The binder, an antibody Fv, covered a surface of a bacterial peptidase where helices and loops bring together a leucine-rich patch, several arginines and a tryptophan from a neighbouring strand.

Target sequence: MKSFRHKRLERFFATGNKRGIQAKHADRLRLILGRLNAAATPRDLGLPGLDLHELQGTRKGTWAVKVSGNWRIAFSFADKEAEHVDYEDYH

Starting Fv: VH: EVQLVQSGAEVKKPGESLRISCKGSGYGSHKDWIEWVRQMPGKGLEWMGDIYLGSSYKTYSPSFQGHVTISADKSISTAYLQWSSLKASDTAMYYCARLDRKTSRYILYWGQGTLVTVSS VL: DIVMTQTPLSLPVTPGEPASISCKSSQSLFVPLMNMSTLTWYLQKPGQSPQLLIYWGSNRASGVPDRFSGSGSGTDFTLKISRVEAEDVGVYYCQNDFGSPPTFGQGTKLEIK

Folding the sequences together gives this model.
């Protein structure tokens, strides 16, 4: 992955430190981030239960997958690598 | 039922341009991926690339990067495969395919194929 | 690119006998999030478009007879037909659906001898 927009998520991915993320999401986040780190296109996240979709309007070019409830991982792709990875409460 | 309907067979000469189409029927598909697969005469299947209909985000196999253009018109649920200058080696059957994102089970739908013949 | 290698490339069989096709990938196809390997099997009957048989290692597609089964994980996969019937004639392809690009094996032509 090239970059994160969410610093606590980046720390969690790098170290396993759960501070600043929802602890109940930790296992699922690790699996999603592991897949995203290996992905070369958004389609690689097109798996059952993830609800992969591209965001609309000013966020066109950003993709999202479901973590749990209203929580999402948002990302974009450049040079076959995920970037601007973020962790959002999706209202 | 979802069907993928491809444009008809083409007979072309080297150097000519061509665009073939793949239309999804039955319902809107702006969240669907369309894949293109080449099968040369007597040979196996080769993945060429894909396109997300919603945004025309696309990916190419390295073997086809720069040799073909994949595009889409989401308003009519249609994907396109095109060449600016055909070669005899482009003679093949071309299939499109679609992943059904609405089920918990993986289902792949294939078009009927478009035969492209390129000869002097 | 992930290379998919099928053996055998030609498989003559007697009706009623079992058949087995091997597919090996140059890299692991295992996806931890799904706890499955992203290996898919297709059949292309003579003169037809390909059709889905088995997805993600071992899941039969709708309408596929239970004499077809898929097994394996990681890099080594097998498609088995417990009793071959005349309608099973065609070319069988494995495909990695792990990442980009998805790649096909060379195909195995199953024929009645």
């Amino acid at each position: 992955m090239k970059s994160f927009r969410h610093k606590r998520l980046e720390r969690f991915f790098a170290t396993g430190n759960k501070r600043g993320i929802q602890a109940k999401h930790a296992d699922r986040l690790r699996l999603i981030l592991g897949r995203l780190n290996a992905a070369a296109t958004p389609r690689d996240l097109g798996l059952p239960g993830l609800d992969l979709h591209e965001l609309q309007g000013t966020r066109k070019g950003t993709w999202a997958v479901k973590v749990s409830g209203n929580w999402r991982i948002a990302f974009s792709f450049a040079d076959k690598e995920a970037e601007h990875v973020d962790y959002e409460d999706y209202h | 039922e979802v069907q993928l309907v491809q444009s008809g067979a083409e007979v072309k000469k080297p150097g000519e341009s061509l665009r073939i189409s793949c239309k999804g029927s039955g319902y809107g598909s702006h969240k669907d991926w369309i894949e293109w697969v080449r099968q040369m005469p007597g040979k196996g299947l080769e993945w060429m690339g894909d396109i997300y209909l919603g945004s025309s985000y696309k990916t190419y196999s390295p073997s086809f990067q720069g040799h073909v253009t994949i595009s889409a018109d989401k308003s009519i649920s249609t994907a396109y495969l095109q060449w600016s200058s055909l070669k005899a080696s482009d003679t093949a059957m071309y299939y499109c395919a679609r992943l059904d994102r609405k089920t918990s089970r993986y289902i792949l739908y294939w078009g009927q194929g478009t035969l492209v013949t390129v000869s002097s | 690119d992930i290379v998919m290698t099928q053996t055998p490339l030609s498989l003559p069989v007697t009706p009623g006998e079992p058949a087995s096709i091997s597919c090996k990938s140059s890299q692991s196809l295992f996806v931890p999030l799904m706890n499955m390997s992203t290996l898919t099997w297709y059949l292309q009957k003579p003169g037809q478009s390909p059709q889905l048989l088995i997805y993600w290692g071992s899941n039969r597609a709708s309408g596929v007879p239970d004499r077809f089964s898929g097994s394996g994980s990681g890099t080594d996969f097998t498609l088995k037909i417990s009793r071959v019937e005349a309608e099973d004639v065609g070319v069988y392809y494995c495909q990695n659906d792990f990442g980009s690009p998805p790649t096909f094996g060379q195909g195995t032509k199953l024929e009645i001898k």

All structures and binding effects were computed, not measured. Binder residues carry H: or L: and are numbered sequentially along each chain; unprefixed residues belong to the target.

At the start, H:Trp33, H:Tyr52 and H:Tyr57 gathered around Trp63, and H:Asp50 paired with Arg43. On the light chain, L:Leu33, L:Met34 and L:Trp56 covered the patch formed by Leu31, Ile32, Leu47, Pro48 and Leu50.

## Candidate 1

H:Lys102Asn, in CDR-H3, was predicted to strengthen binding. The lysine had made no lasting contact, whereas asparagine hydrogen-bonded to the Leu52 backbone, and L:Met34 gained packing against Pro48. A short, neutral side chain may suit this loop better than a long, charged one. The substitution entered the parent sequence.

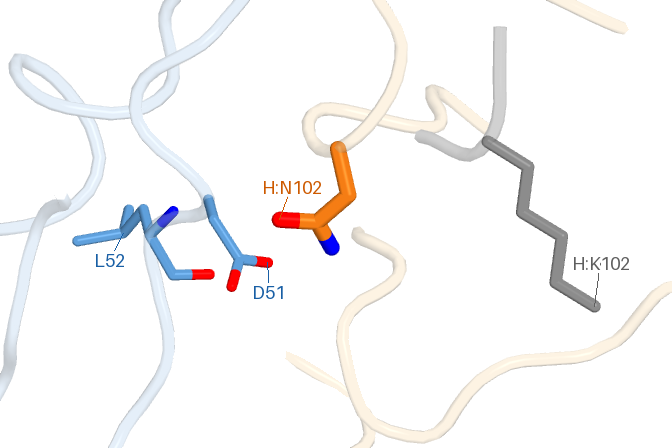
H:Lys102Asn near Asp51 and Leu52, with the old side chain gray, the new one orange and target residues blue. Each close-up shows one of several predicted models, with close polar atoms joined by dashes; the text goes by what most predictions agree on, which may be fewer bonds.

## Candidate 2

H:Thr103Arg together with L:Pro32Glu ranked level with the parent sequence. In CDR-H3, threonine had grazed Pro48, and arginine only brushed Pro48 and Gly49. In CDR-L1, glutamate packed more closely on Leu31 than proline had and formed a salt bridge with Arg30. Neither was kept.

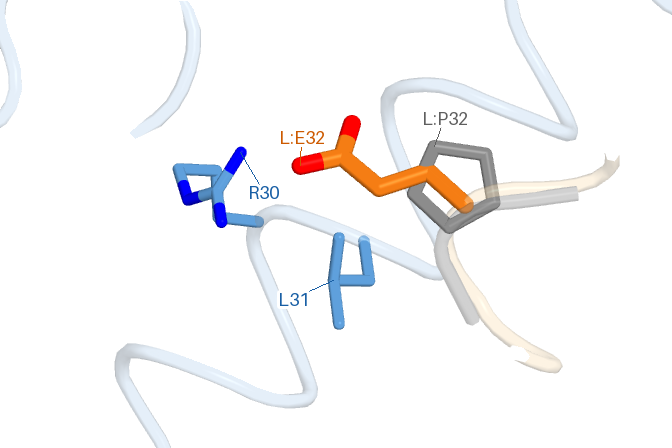
L:Pro32Glu beside Arg30 and Leu31.

## Candidate 3

L:Pro32Glu alone also left predicted binding essentially unchanged. The Arg30 salt bridge and Leu31 packing reappeared, so the pairing may repay little more than the cost of stripping water from two charges. Proline stayed.

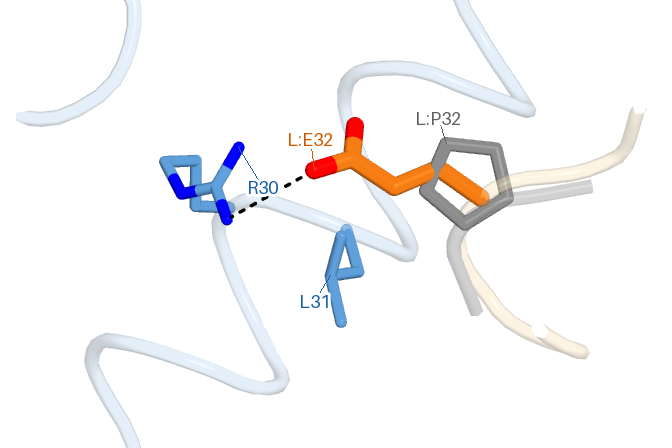
L:Pro32Glu as a single substitution, with Arg30 and Leu31.

## Candidate 4

Combining H:Tyr52Arg with L:Pro32Val scored far below the parent sequence. Arginine in CDR-H2 still lay against Trp63 but lost the tyrosine's hydrogen bond to the Glu54 backbone, while valine packed against Leu31. Trading an aromatic ring for a flexible cation is the likelier cause, though neither substitution was tested alone.

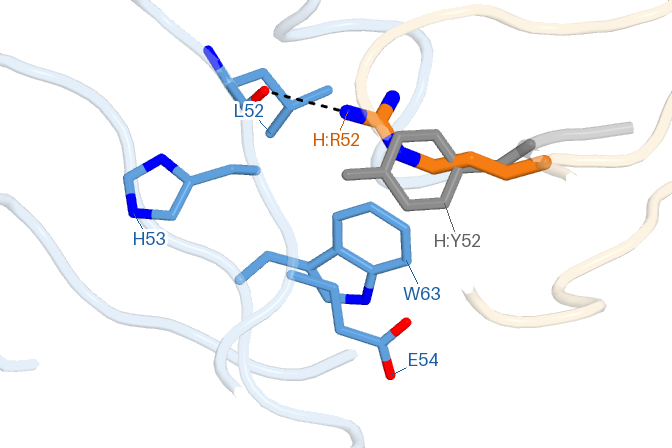
H:Tyr52Arg with Leu52, His53, Glu54 and Trp63.

## Candidate 5

L:Pro102Ile, in CDR-L3, made no appreciable difference to the ranking. Isoleucine rested against Arg43 just as proline had, suggesting that either nonpolar side chain can serve here. It was not adopted.

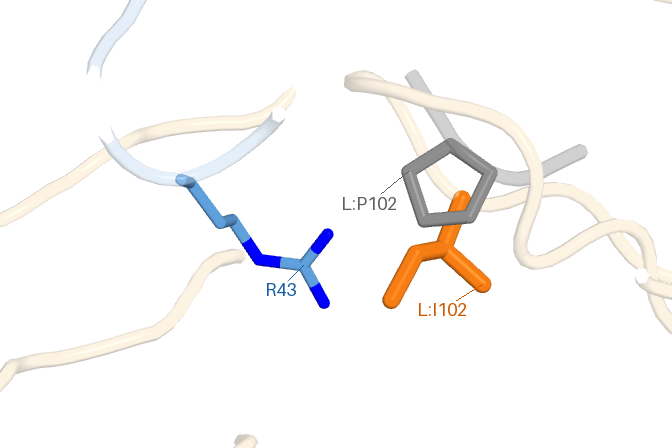
L:Pro102Ile next to Arg43.

## Candidate 6

H:Asn102Gly scored on a par with the parent sequence. Glycine lost the hydrogen bond to Leu52 and only skimmed Asp51 and Leu52. The earlier gain therefore probably owed more to removing lysine than to forming that bond. Asparagine was retained.

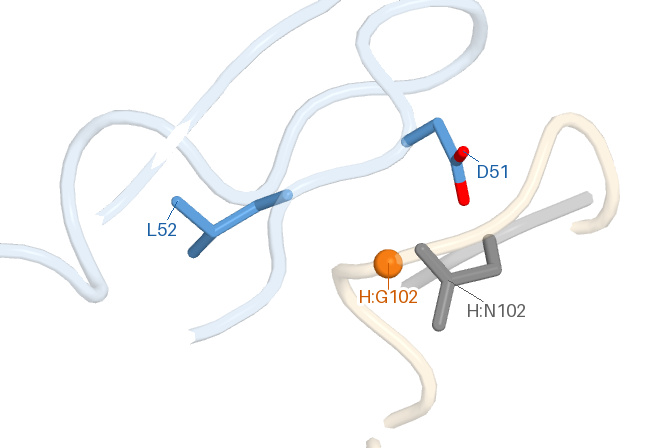
H:Asn102Gly near Asp51 and Leu52.

## Candidate 7

H:Trp33Glu, in CDR-H1, was predicted to weaken binding. The indole had packed against both Arg43 and Trp63. Glutamate offered only a salt bridge to Arg43, and H:Tyr52 lost its bond to the Glu54 backbone. A further charge partner apparently could not replace a broad ring spanning two target residues.

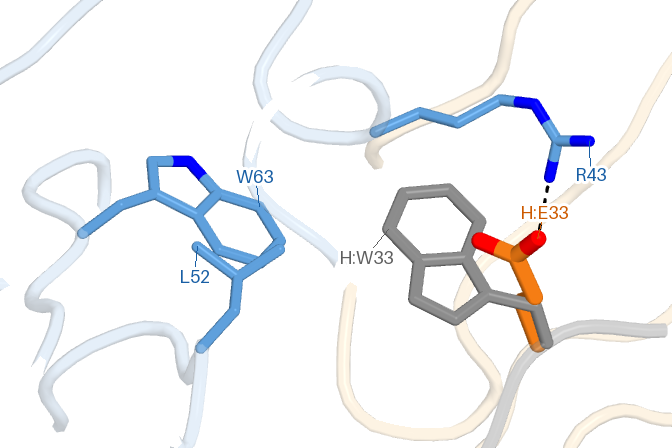
H:Trp33Glu with Arg43, Leu52 and Trp63.

## Candidate 8

With H:Tyr57Leu, in CDR-H2, the design ranked worse. Leucine touched the same Pro42 and Trp63 as tyrosine, so the contacts alone did not explain the drop. A flat ring may fit these two cyclic residues better than a branched chain.

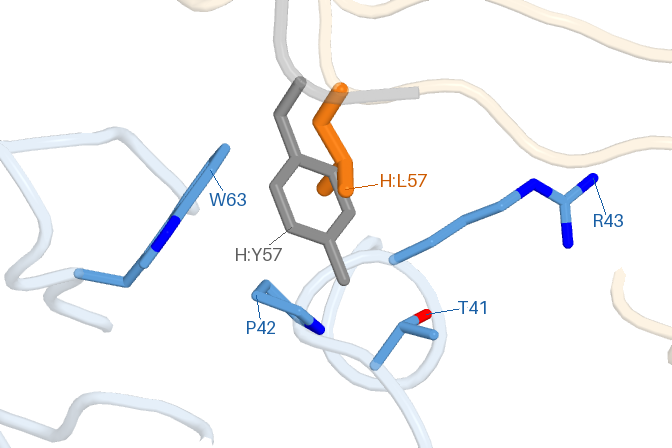
H:Tyr57Leu among Thr41, Pro42, Arg43 and Trp63.

## Candidate 9

H:Thr103Arg paired with L:Thr38Ala scored above the parent sequence. Arginine, like threonine, only grazed Pro48, and L:38, in CDR-L1, had no stable target contact before or after. Elsewhere, H:Asn102 gained a hydrogen bond to the Asp51 backbone and L:Trp56 met Leu47, while L:Leu33 left Ile32.

The benefit may have come indirectly, from loops settling differently. The arginine had brought no gain in candidate 2, but neither substitution was isolated, so the credit stayed with the pair. Both were carried forward.

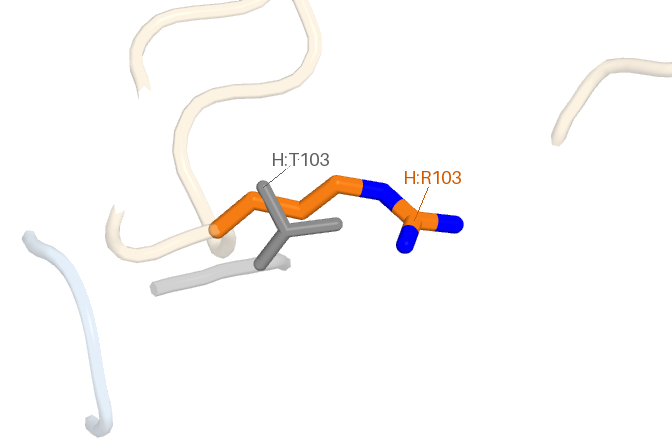
H:Thr103Arg, with no target residue near enough to be drawn.

## Candidate 10

H:Tyr57Leu, repeated in the new parent sequence, again ranked worse. Leucine still reached Pro42 and Trp63, reinforcing the impression that a hydrophobic contact alone was not enough here.

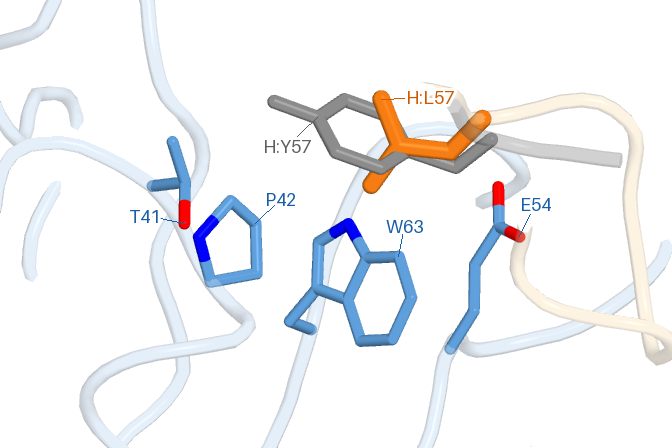
H:Tyr57Leu among Thr41, Pro42, Glu54 and Trp63.

## Candidate 11

L:Met34Ala, in CDR-L1, weakened predicted binding. Methionine had packed against Pro48, whereas alanine made no sustained contact, and the return of L:Leu33 to Ile32 did not compensate. Covering this nonpolar loop seems to take a longer side chain.

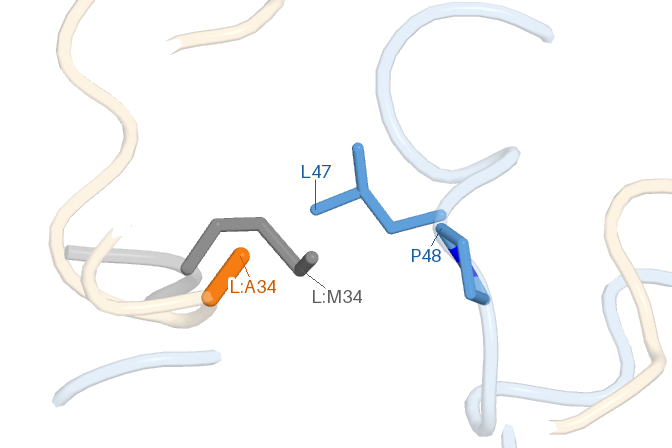
L:Met34Ala opposite Leu47 and Pro48.

## Candidate 12

H:Tyr57Phe ranked alongside the parent sequence. Phenylalanine preserved the packing on Pro42 and Trp63, and L:Leu33 regained Ile32. Set beside the leucine results, this suggested that the aromatic ring mattered and the hydroxyl was dispensable. Tyrosine stayed.

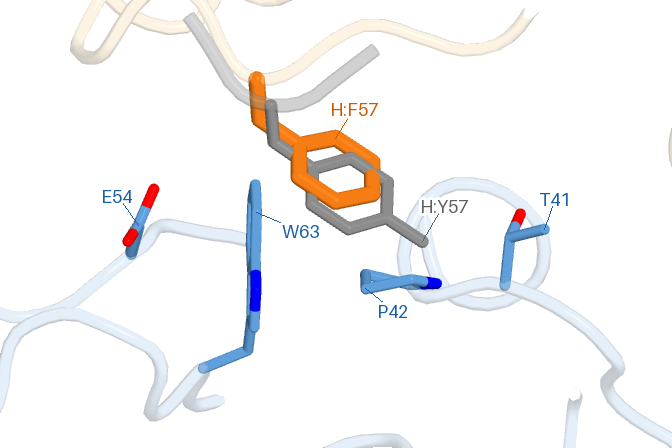
H:Tyr57Phe among Thr41, Pro42, Glu54 and Trp63.

## Candidate 13

L:Gly99Arg, in CDR-L3, was predicted to strengthen binding greatly. Glycine had scarcely reached Asp44. Arginine hydrogen-bonded to the backbones of Ala38 and Ala39 and packed against Ala40. These residues lie at the end of a helix, where free carbonyl oxygens plausibly welcome a positively charged donor.

The wider interface shifted too: H:Arg101 bonded to the Arg43 backbone, L:Val31 packed on Arg35, and L:Leu33 recovered Ile32. H:Asn102 lost its contacts with Asp51 and Leu52, another sign that they were not essential. This candidate became the parent sequence.

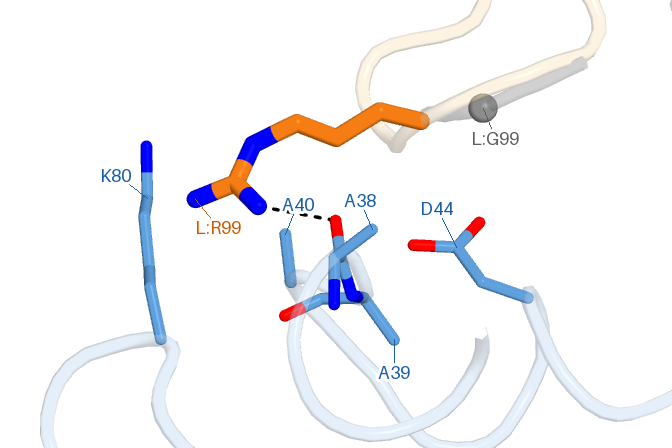
L:Gly99Arg with Ala38, Ala39, Ala40, Asp44 and Lys80.

## Candidate 14

H:Leu99Met with L:Leu33His scored below the parent sequence. Methionine in CDR-H3, like leucine, hardly touched Arg43. Histidine in CDR-L1 kept Leu50 and gained Leu47 and a hydrogen bond to the Pro48 backbone, but gave up Leu31 and Ile32. H:Arg101 also lost its bond to the Gly46 backbone. A polar ring in the hydrophobic patch is the more plausible cause, although the pair was not separated.

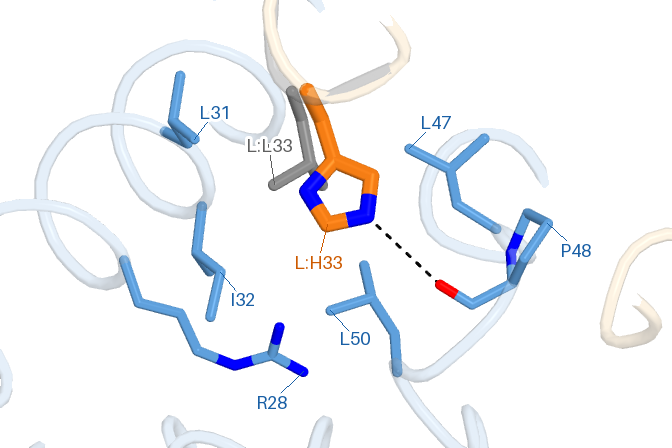
L:Leu33His among Arg28, Leu31, Ile32, Leu47, Pro48 and Leu50.

## Candidate 15

For L:Phe98Tyr, in CDR-L3, predicted binding held steady. The hydrogen bond from this residue's backbone to Arg35 survived, while packing against Ala38 disappeared, apparently at little cost. Phenylalanine was kept.

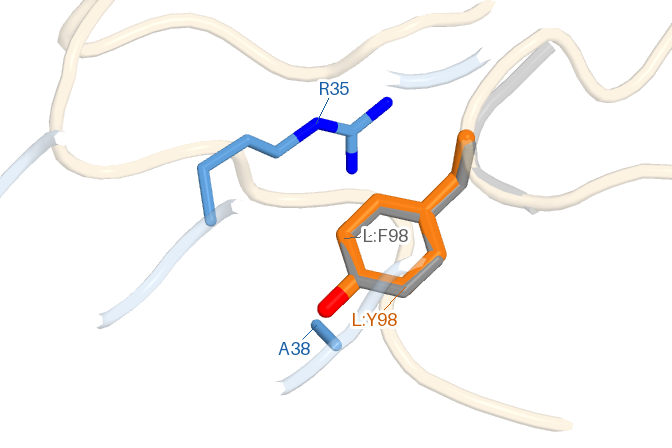
L:Phe98Tyr beside Arg35 and Ala38.

## Candidate 16

H:Leu99Glu ranked about the same as the parent sequence. A glancing contact with Arg43 became a salt bridge, and H:Arg101 gained packing on Arg43. With acidic partners already nearby, that arginine perhaps had little to gain from another. The substitution was not taken up.

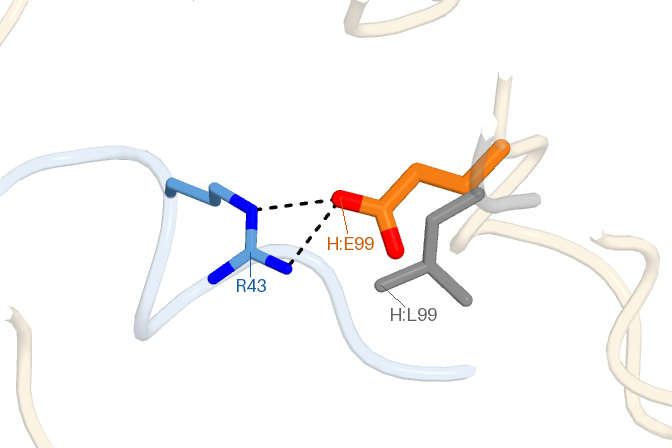
H:Leu99Glu next to Arg43.

## Candidate 17

L:Phe98Glu was predicted to weaken binding. Glutamate kept the backbone bond to Arg35 and added a salt bridge, but no longer packed on Ala38. H:Tyr52 gained packing on Glu54, while H:Arg101 lost its bonds to the Arg43 and Gly46 backbones and L:Val31 left Arg35. H:Arg105 bonded to the Arg43 backbone instead, bringing its positive charge close to Arg35. Since tyrosine had shed Ala38 without penalty, the missing ring and this rearrangement are the likelier explanations.

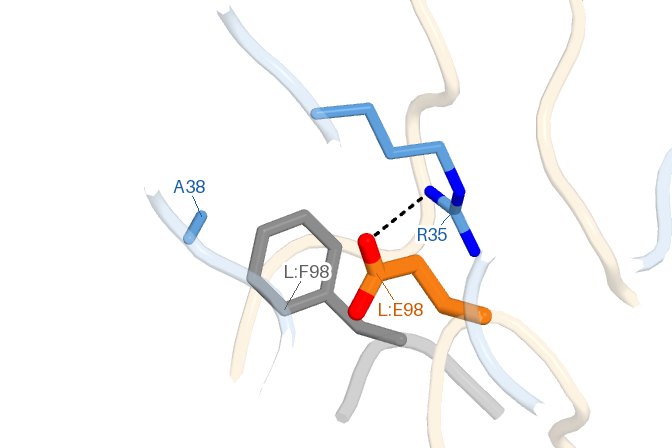
L:Phe98Glu beside Arg35 and Ala38.

## The final design

Candidate 13 was the best overall, carrying H:Lys102Asn, H:Thr103Arg, L:Thr38Ala and L:Gly99Arg. It ranked far better than the starting design, and its interface was predicted with confidence.

Final Fv: VH: EVQLVQSGAEVKKPGESLRISCKGSGYGSHKDWIEWVRQMPGKGLEWMGDIYLGSSYKTYSPSFQGHVTISADKSISTAYLQWSSLKASDTAMYYCARLDRNRSRYILYWGQGTLVTVSS VL: DIVMTQTPLSLPVTPGEPASISCKSSQSLFVPLMNMSALTWYLQKPGQSPQLLIYWGSNRASGVPDRFSGSGSGTDFTLKISRVEAEDVGVYYCQNDFRSPPTFGQGTKLEIK

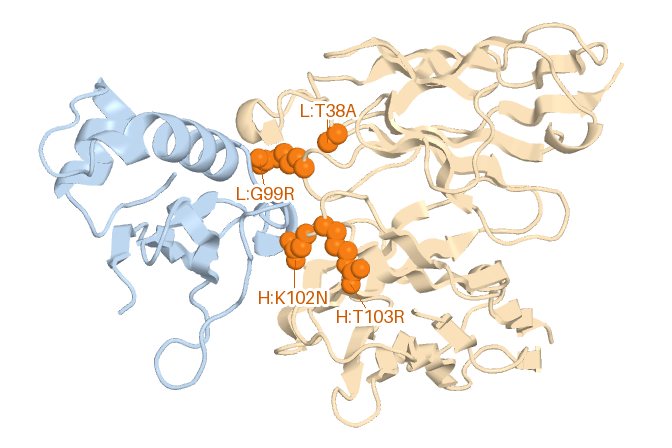
The final complex, with the target pale blue, the binder pale orange and substituted side chains as orange spheres.

## What the target wants

The predictions favored aromatic rings around Pro42, Arg43 and Trp63: tryptophan at H:33, tyrosine or phenylalanine at H:57, and probably tyrosine at H:52. Over the leucine-rich patch and Pro48, they favored a long nonpolar side chain at L:34 and probably leucine at L:33. The largest predicted gain came from arginine at L:99, facing the backbone of Ala38 and Ala39, with either phenylalanine or tyrosine acceptable next door at L:98. Asparagine or glycine suited H:102 better than lysine, and arginine at H:103 with alanine at L:38 helped as a pair.

In the final model, H:Glu35, H:Asp50 and L:Asp97 already paired with Arg43. Adding glutamates opposite Arg30, Arg35 or Arg43 never improved the ranking, and lowered it when a ring was sacrificed. The predictions thus argued against trading aromatic or hydrophobic coverage for an extra salt bridge.